User: The target is a bacterial phosphoesterase: MKIGVISDTHIPDAAASLPSEIFRAFRDVDMILHAGDILEMAVIEELSELAEVRAVRGNMDHYDRAYSLPEAATIEVAGFHIGLTHGGGRPAGLARRVREQFDNVDCIVFGHSHRPSSEMLGDVLMFNPGSPTDRRFAPYRSYGILDVGDTITGRIIRID

The starting minibinder is: SEVDRAEEAIKEKMFPVYHKLRAKASKISPELGEEVYIMQYMIMNEFGDVVLEARDEERRRARQ

Predicted complex (target, then binder):
């Protein structure tokens, strides 16, 4: 099972549209998770043409329609539990603050910093796909893939 | 909560100003529009820290 993971798209504020690579990469995924800072809901509509989308509200999701999204979600896939949230505050200590939001999960997908990461905090995979549009706050533009098999593993994919 | 309501009230005033500023800046040049977006992102980081601290204080008071 493959899950497409994206965050901090900031459309139209940071870029006019999603990079075409996203559509190629997510064509064959079973589900898409968006960790927030979308900004226009048209982004969710485009991604939904590829697979089922679960999304949460980010810090800058104050465009008129993002308001129906939850601040956090827990998704169950293949017996695993995945937390989905955006995060907040300064980048320092972000993963630990995010970890504290969830109990009894195997993986937490988050965003906010635009800085991609895939690392274990205790027994929980902390996964930030970065941003596919960011030009200033990250070393490169990126998205993620979660591979769900006997375990959950994450891959950060660089767009540049 | 009181903190949640205050956060929302501030955002409701802040974002219309941001959107107008970014739109005007972008018409001058794409680079200037991008600088306005960067400024807003940095403001939201600082504001987020203030909100997080206020929520911690609210929870502490609720436990007494």
């Amino acid at each position: 099972m493959k899950i497409g993971v994206i965050s901090d798209t900031h459309i139209p504020d940071a870029a006019a549209s999603l990079p075409s690579e996203i559509f190629r990469a997510f064509r064959d995924v079973d589900m898409i998770l968006h960790a927030g800072d979308i900004l226009e809901m048209a982004v969710i509509e485009e991604l939904s043409e590829l697979a089922e989308v679960r999304a949460v509200r980010g810090n800058m999701d104050h465009y008129d329609r993002a308001y129906s999204l939850p601040e956090a979600a827990t998704i169950e896939v293949a017996g695993f539990h995945i937390g989905l949230t955006h995060g907040g505050g300064r980048p320092a200590g972000l993963a630990r603050r995010v970890r504290e939001q969830f109990d009894n999960v195997d993986c937490i997908v988050f965003g906010h910093s635009h800085r991609p990461s895939s690392e274990m905090l205790g027994d929980v995979l902390m996964f930030n796909p970065g941003s596919p549009t960011d030009r200033r706050f990250a070393p490169y533009r990126s998205y993620g893939i979660l591979d769900v098999g006997d375990t959950i593993t994450g891959r950060i994919i660089r767009i540049d | 909560s009181e903190v949640d309501r205050a956060e929302e009230a501030i955002k409701e005033k802040m974002f219309p100003v941001y959107h107008k500023l970014r739109a005007k800046a972008s018409k001058i040049s794409p680079e200037l529009g991008e600088e306005v977006y960067i400024m807003q992102y940095m403001i939201m980081n600082e504001f987020g820290d203030v909100v997080l601290e206020a929520r911690d204080e609210e929870r502490r008071r609720a436990r007494q």

Reply: Every structure and every effect on binding here is a computed prediction, not a measurement.

User: In which direction do the binder edits Arg22Ile and Leu52Ala push binding?

Reply: Sharply downward, by prediction. Binder Arg22 forms a salt bridge with target Asp13, and binder Leu52 rests against target Arg97. The edits remove a charge and shorten a hydrophobic side chain, but the variant cannot be placed reliably, so either may be responsible. The starting design remains the incumbent.

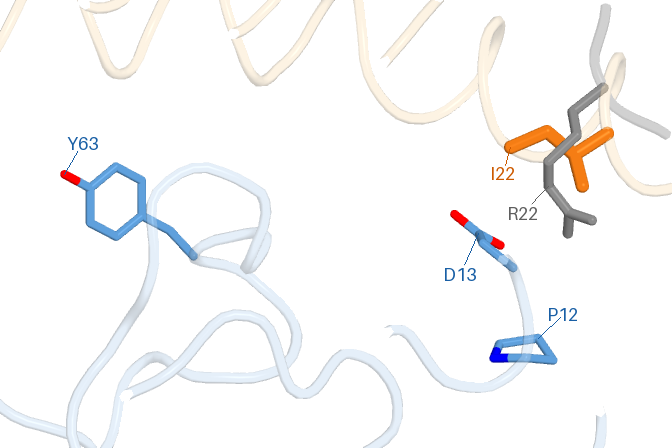
Arg22Ile near target Asp13, with the old side chain gray, the new one orange and target residues blue. These views use one predicted model apiece and draw its polar contacts as dashes; a bond that most other predictions lack is treated as absent in the text.

User: Do Phe15Leu and Glu46Asp make the association less stable?

Reply: Yes, predicted stability falls greatly, with no dependable arrangement of the complex. Binder Phe15 lies against target Met60 and His62, while binder Glu46 pairs with target Arg90. The smaller replacements may not reach these partners.

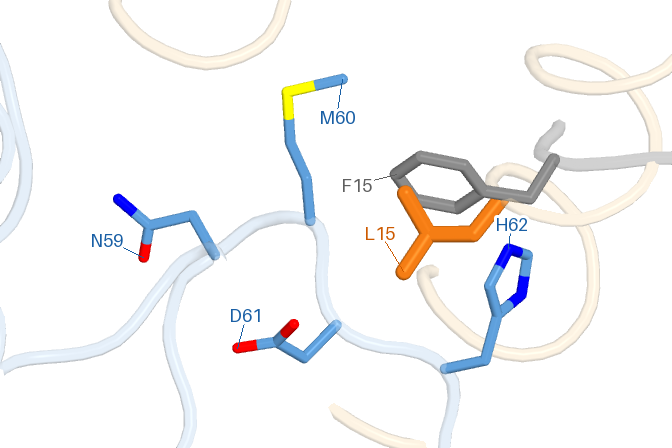
Phe15Leu beside target Met60 and His62.

User: Briefly: Glu34Lys with Asp49Asn, and binding?

Reply: They impair predicted binding severely. Binder Glu34 and Asp49 form salt bridges with target Arg136 and Arg90, respectively. Asparagine is neutral and lysine could repel arginine, though the variant's position is too uncertain to show what happens.

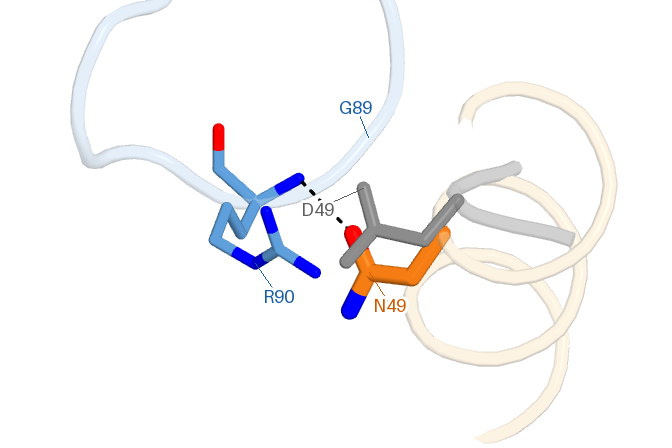
Asp49Asn beside target Gly89 and Arg90.

User: Is the variant with Glu8Asn and Met42Ile stronger or weaker than the incumbent?

Reply: Much weaker, as modelled, with no reliable placement. Binder Glu8 only grazes target His62, whereas binder Met42 leans on target Phe137. Isoleucine, branched near the backbone, may fit that ring poorly, but this step does not separate the edits.

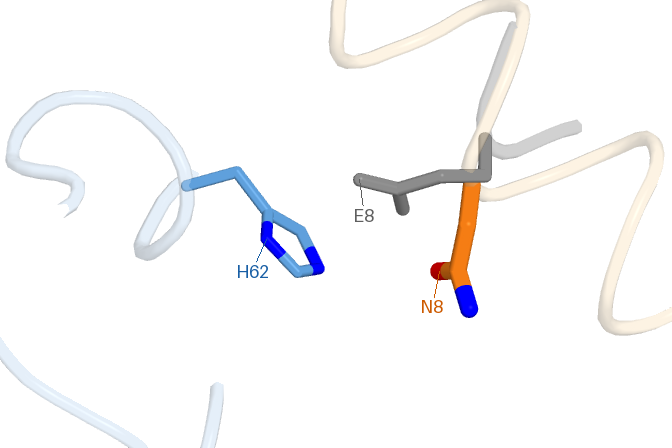
Glu8Asn near target His62.

User: Which way do Lys11Leu and Arg22Lys push binding?

Reply: Neither way; the prediction stays about level, and the incumbent stands. Binder position 11 loses its contact with target His62. Binder Lys22 still touches target Asp13 without the salt bridge, so a nearby positive charge may be enough.

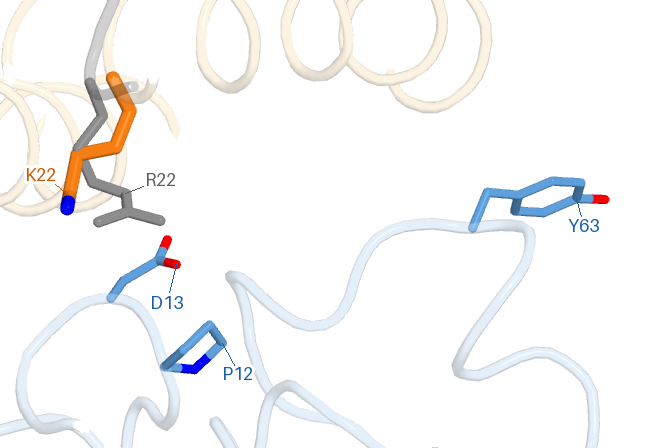
Arg22Lys near target Pro12, Asp13 and Tyr63.

User: Do Ile38Val and Met42Leu destabilize the association?

Reply: No, it is predicted to become more stable, and both edits enter the incumbent. On the binder's second helix, Val38 still meets target Arg136 and Phe137, and Leu42 still meets the latter. Binder Glu34 gains packing against target Arg136, while binder Tyr37 loses a hydrogen bond to target His10. The hydrophobic fit may be better, but the contacts do not clearly explain the gain.

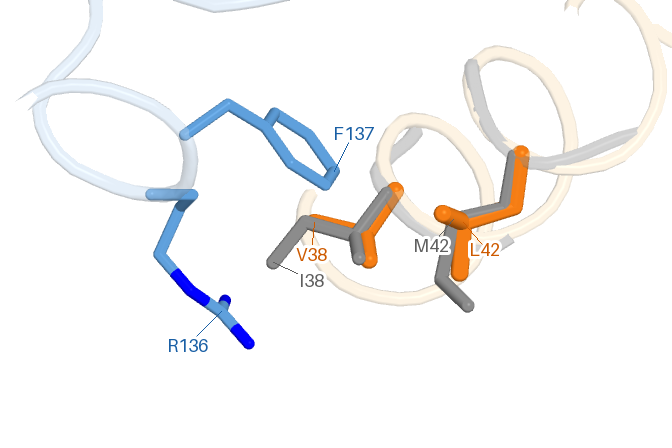
Ile38Val and Met42Leu beside target Arg136 and Phe137.

User: In short, what do Tyr41Lys and Asp49Ala do to binding?

Reply: They improve it in the prediction, and both carry forward. Like the tyrosine, binder Lys41 lies against target Met60, His114 and Phe137 and hydrogen-bonds to the His112 backbone, though the bond to Ser113 goes. Binder Ala49 still touches target Arg90, giving up a hydrogen bond to its backbone and contact with Gly89. Binder Glu46 gains packing against that arginine, and binder Asn45 loses its bond to target His112. With hydrogen bonds lost, the gain has no obvious explanation.

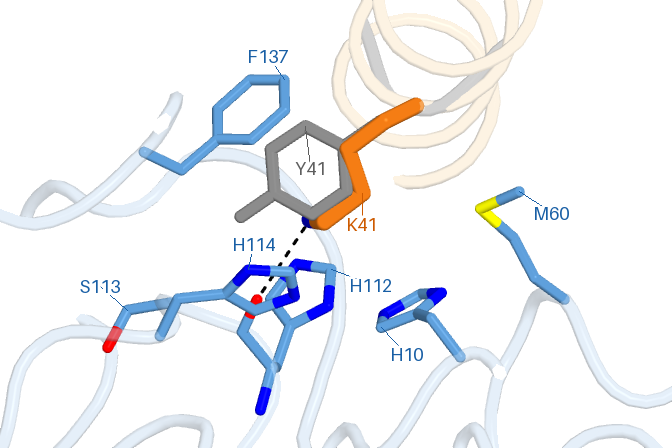
Tyr41Lys among target Met60, His112, His114 and Phe137.

User: Do Arg22Ala and Asn45Trp give a stronger or weaker binder?

Reply: A far weaker one is expected. Binder Trp45 reaches target Pro91 and Phe137, where asparagine only skims the surface, but binder Ala22 loses target Asp13. Binder Tyr18 also loses its bond to that aspartate, and both it and binder Tyr37 leave target Met60. These losses probably outweigh any added packing.

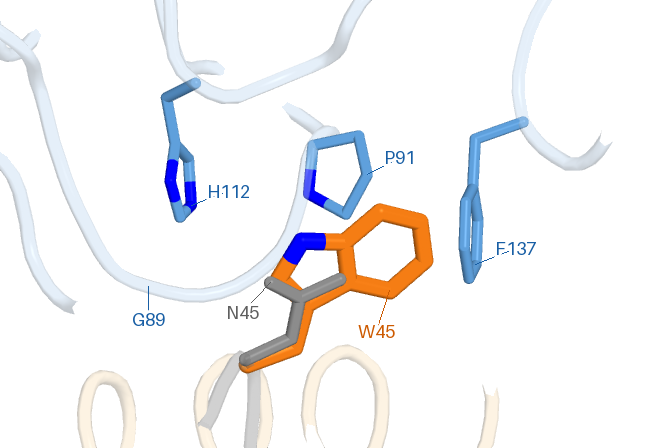
Asn45Trp near target Pro91 and Phe137.

User: In which direction do Lys41Arg and Asn45Gln move binding?

Reply: Predicted binding stays put, so neither is kept. Binder Arg41 retains the lysine's contacts and adds a hydrogen bond to target His114, and binder Gln45 settles against target Pro91. Binder Tyr37, however, loses the bond it makes to target Asp134 in the incumbent. The changes may cancel out.

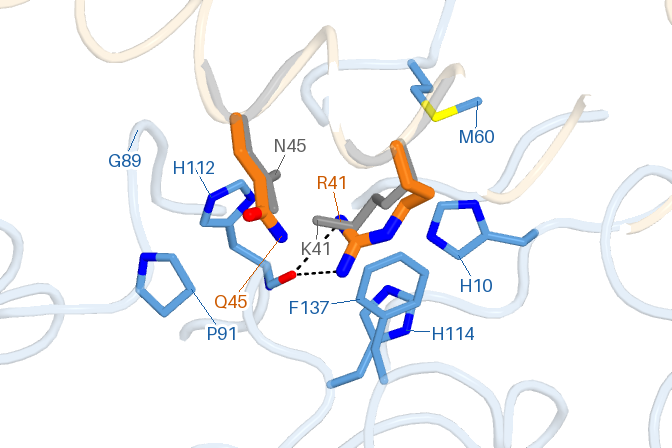
Lys41Arg and Asn45Gln near target Pro91, His112 and His114.

User: Do Arg22His and Tyr37Gly make the complex less stable?

Reply: Yes, its computed stability drops. Binder His22 touches target Asp13 without a salt bridge. Glycine removes the binder ring that spans target His10, Asp13, Ala14 and Met60 and bonds to Asp134, and binder Lys41 also loses target Met60. Glycine may loosen the helix as well.

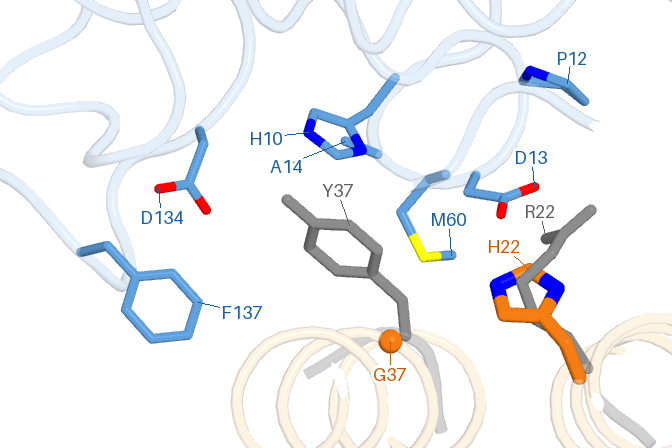
Tyr37Gly and Arg22His near target His10, Asp13, Ala14 and Met60.

User: Briefly: Lys11Arg with Met44Ile, and binding?

Reply: They impair it, as modelled. Binder Lys11 sits near the like charge of target Arg57, whereas its replacement touches target Asn59 and hydrogen-bonds to its backbone. Binder Ile44 keeps the methionine's contacts with target Asn59 and Met60. These contacts do not account for the decline.

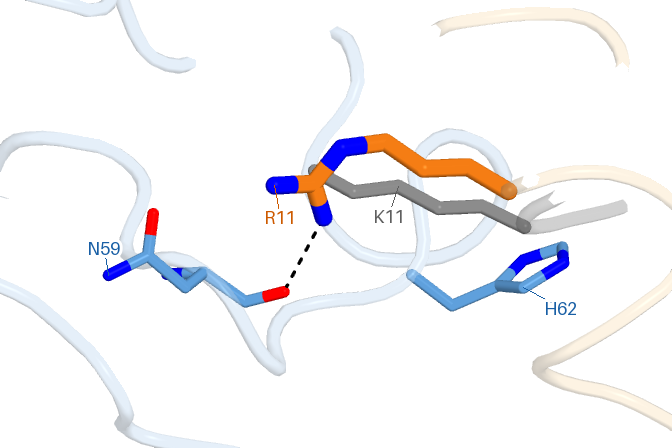
Lys11Arg near target Asn59 and His62.

User: Is the variant with Lys11Tyr and Tyr18Ser stronger or weaker than the incumbent?

Reply: Far weaker, by prediction. Binder Tyr11 gains contact with target His62, but binder Ser18 loses both the hydrogen bond to target Asp13 and the packing against Met60. Binder Tyr37, Gln40 and Met44 also leave that methionine, suggesting that Tyr18 helps organize the surrounding patch.

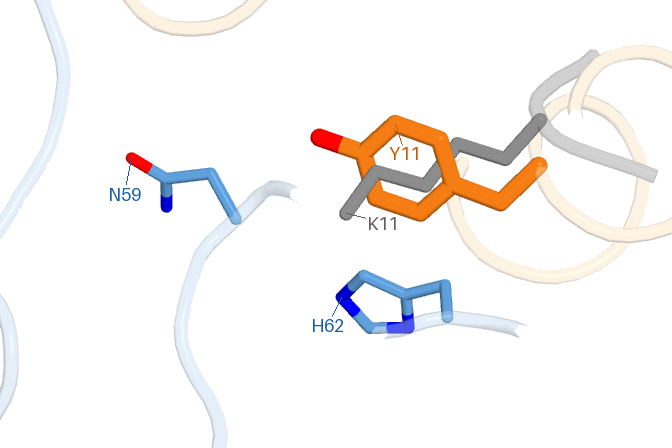
Lys11Tyr near target Asn59 and His62.

User: Which way do Lys11Pro and Arg22Met push binding?

Reply: Steeply downward in the prediction. Binder Pro11 has no lasting target contact and may distort the first helix. Binder Met22 touches target Asp13 but cannot pair with its charge. Elsewhere, binder Lys41 gains contact with target His10, while binder Glu46 loses packing against target Arg90.

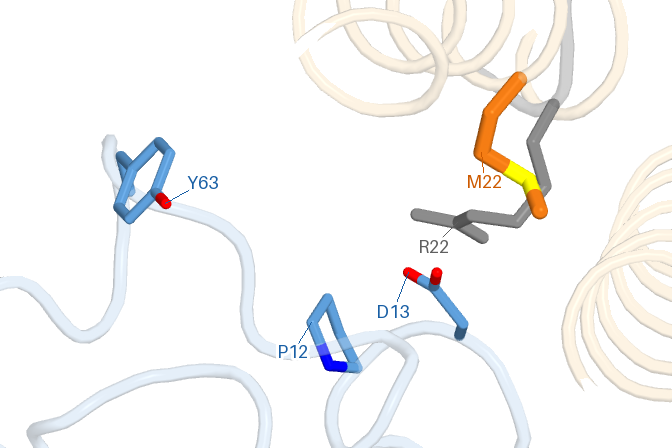
Arg22Met near target Pro12, Asp13 and Tyr63.

User: Do Tyr18Glu and Glu35Trp make the association less stable?

Reply: Yes, it is computed to be much less stable. Binder Glu18 loses the tyrosine's hold on target Asp13 and Met60, and may be repelled by the aspartate. Binder Trp35 gives up a salt bridge with target Arg136 and finds no consistent partner.

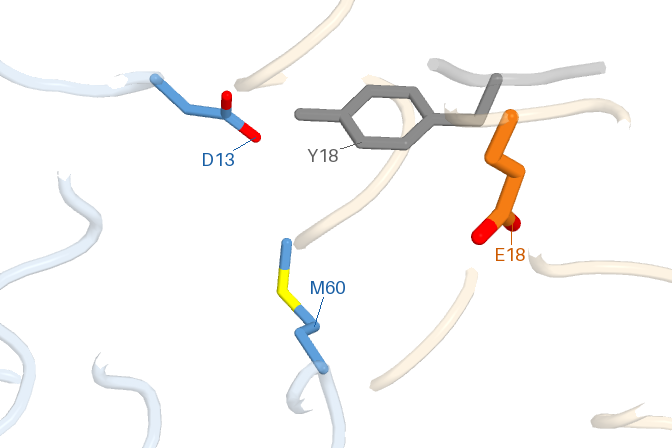
Tyr18Glu near target Asp13 and Met60.

User: In short, what do Glu8Asn and Glu34Phe do to binding?

Reply: They improve predicted binding, and both join the incumbent. Binder Phe34 gives up the salt bridge with target Arg136 but keeps packing there and extends to Ala14 and Arg135. Binder Tyr37 loses its bond to target Asp134. Binder position 8 has no regular contact before or after, so the ring's broader coverage is the likelier cause, though it is not tested alone.

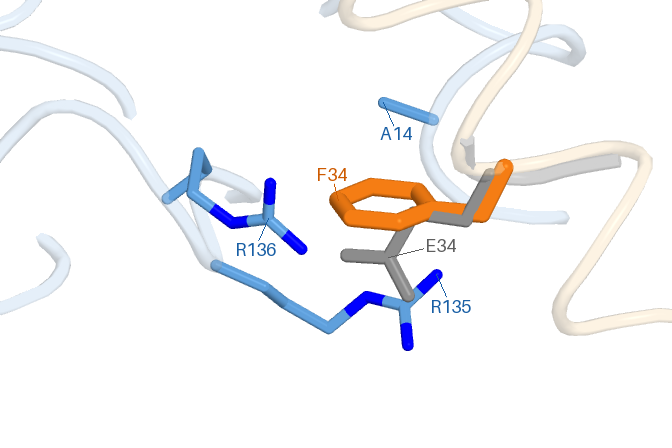
Glu34Phe beside target Ala14, Arg135 and Arg136.

User: Do Lys41Pro and Asn45Gln give a stronger or weaker binder?

Reply: A much weaker one is predicted, with no trustworthy placement. Asn45Gln is tolerated alongside Lys41Arg, so suspicion falls on proline. It probably disrupts the second helix, and it lacks the long side chain that reaches target Met60, His112, His114 and Phe137.

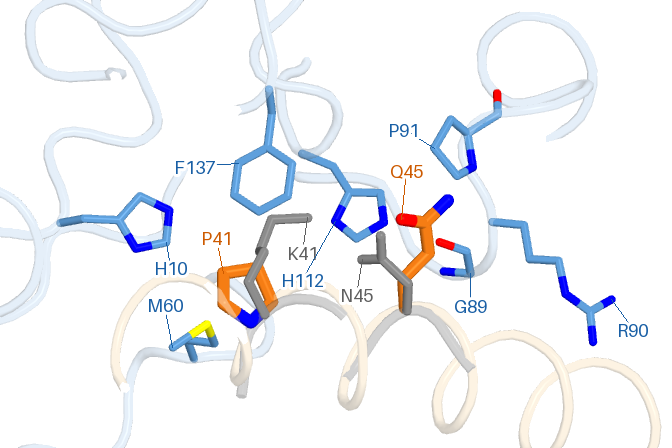
Lys41Pro and Asn45Gln laid onto the incumbent's pose, near target Met60, Pro91, His112 and Phe137.

User: In which direction do Phe34Met and Glu46Lys push binding?

Reply: Downward, as computed, so neither is kept. Binder Met34 retains target Ala14 and Arg136 but loses Arg135. Binder Lys46 replaces a salt bridge to target Arg90 with a like charge close by. Both changes plausibly contribute.

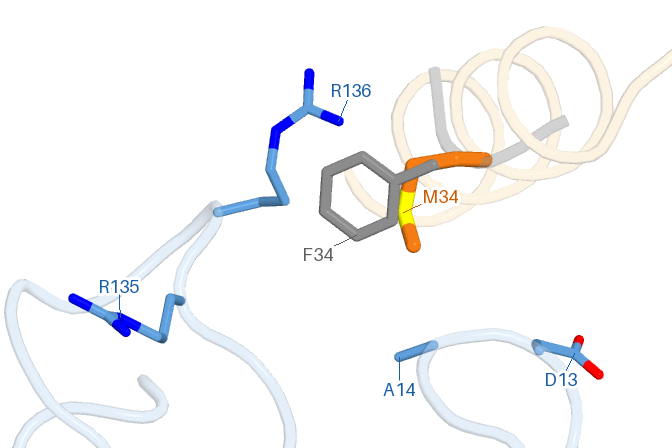
Phe34Met near target Ala14, Arg135 and Arg136.

User: Which design is best overall, and what does this target want from a binder?

Reply: The best carries Glu8Asn, Glu34Phe, Ile38Val, Tyr41Lys, Met42Leu and Asp49Ala. It is predicted to bind far better than the start, with a confidently modelled interface.

Its sequence is: SEVDRAENAIKEKMFPVYHKLRAKASKISPELGFEVYVMQKLIMNEFGAVVLEARDEERRRARQ

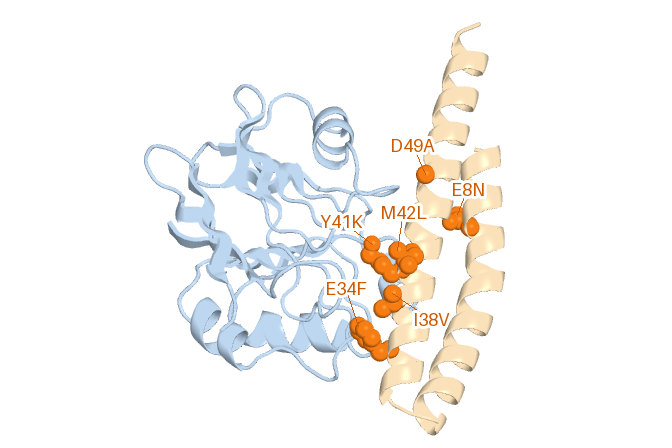
The final complex, with the target pale blue, the binder pale orange and side chains that differ from the start as orange spheres.

Because the edits come in pairs, preferences at single positions are inferences. The predictions favor surrounding target Met60 with the binder's aromatic Phe15, Tyr18 and Tyr37, supported by Gln40 and Met44. At target Asp13, they favor a hydrogen bond from binder Tyr18 and arginine or lysine at binder position 22.

Along the binder's second helix, they favor phenylalanine at 34, valine at 38 and leucine at 42 against the target loop from Arg135 to Phe137. A long lysine or arginine suits binder position 41, reaching the backbone of target His112. Binder glutamates at 35 and 46 complement target Arg136 and Arg90, while alanine suffices at binder position 49.

The predictions disfavor proline in either helix, shrinking the aromatics around target Met60, an uncharged residue at binder position 22, and a positive charge facing target Arg90.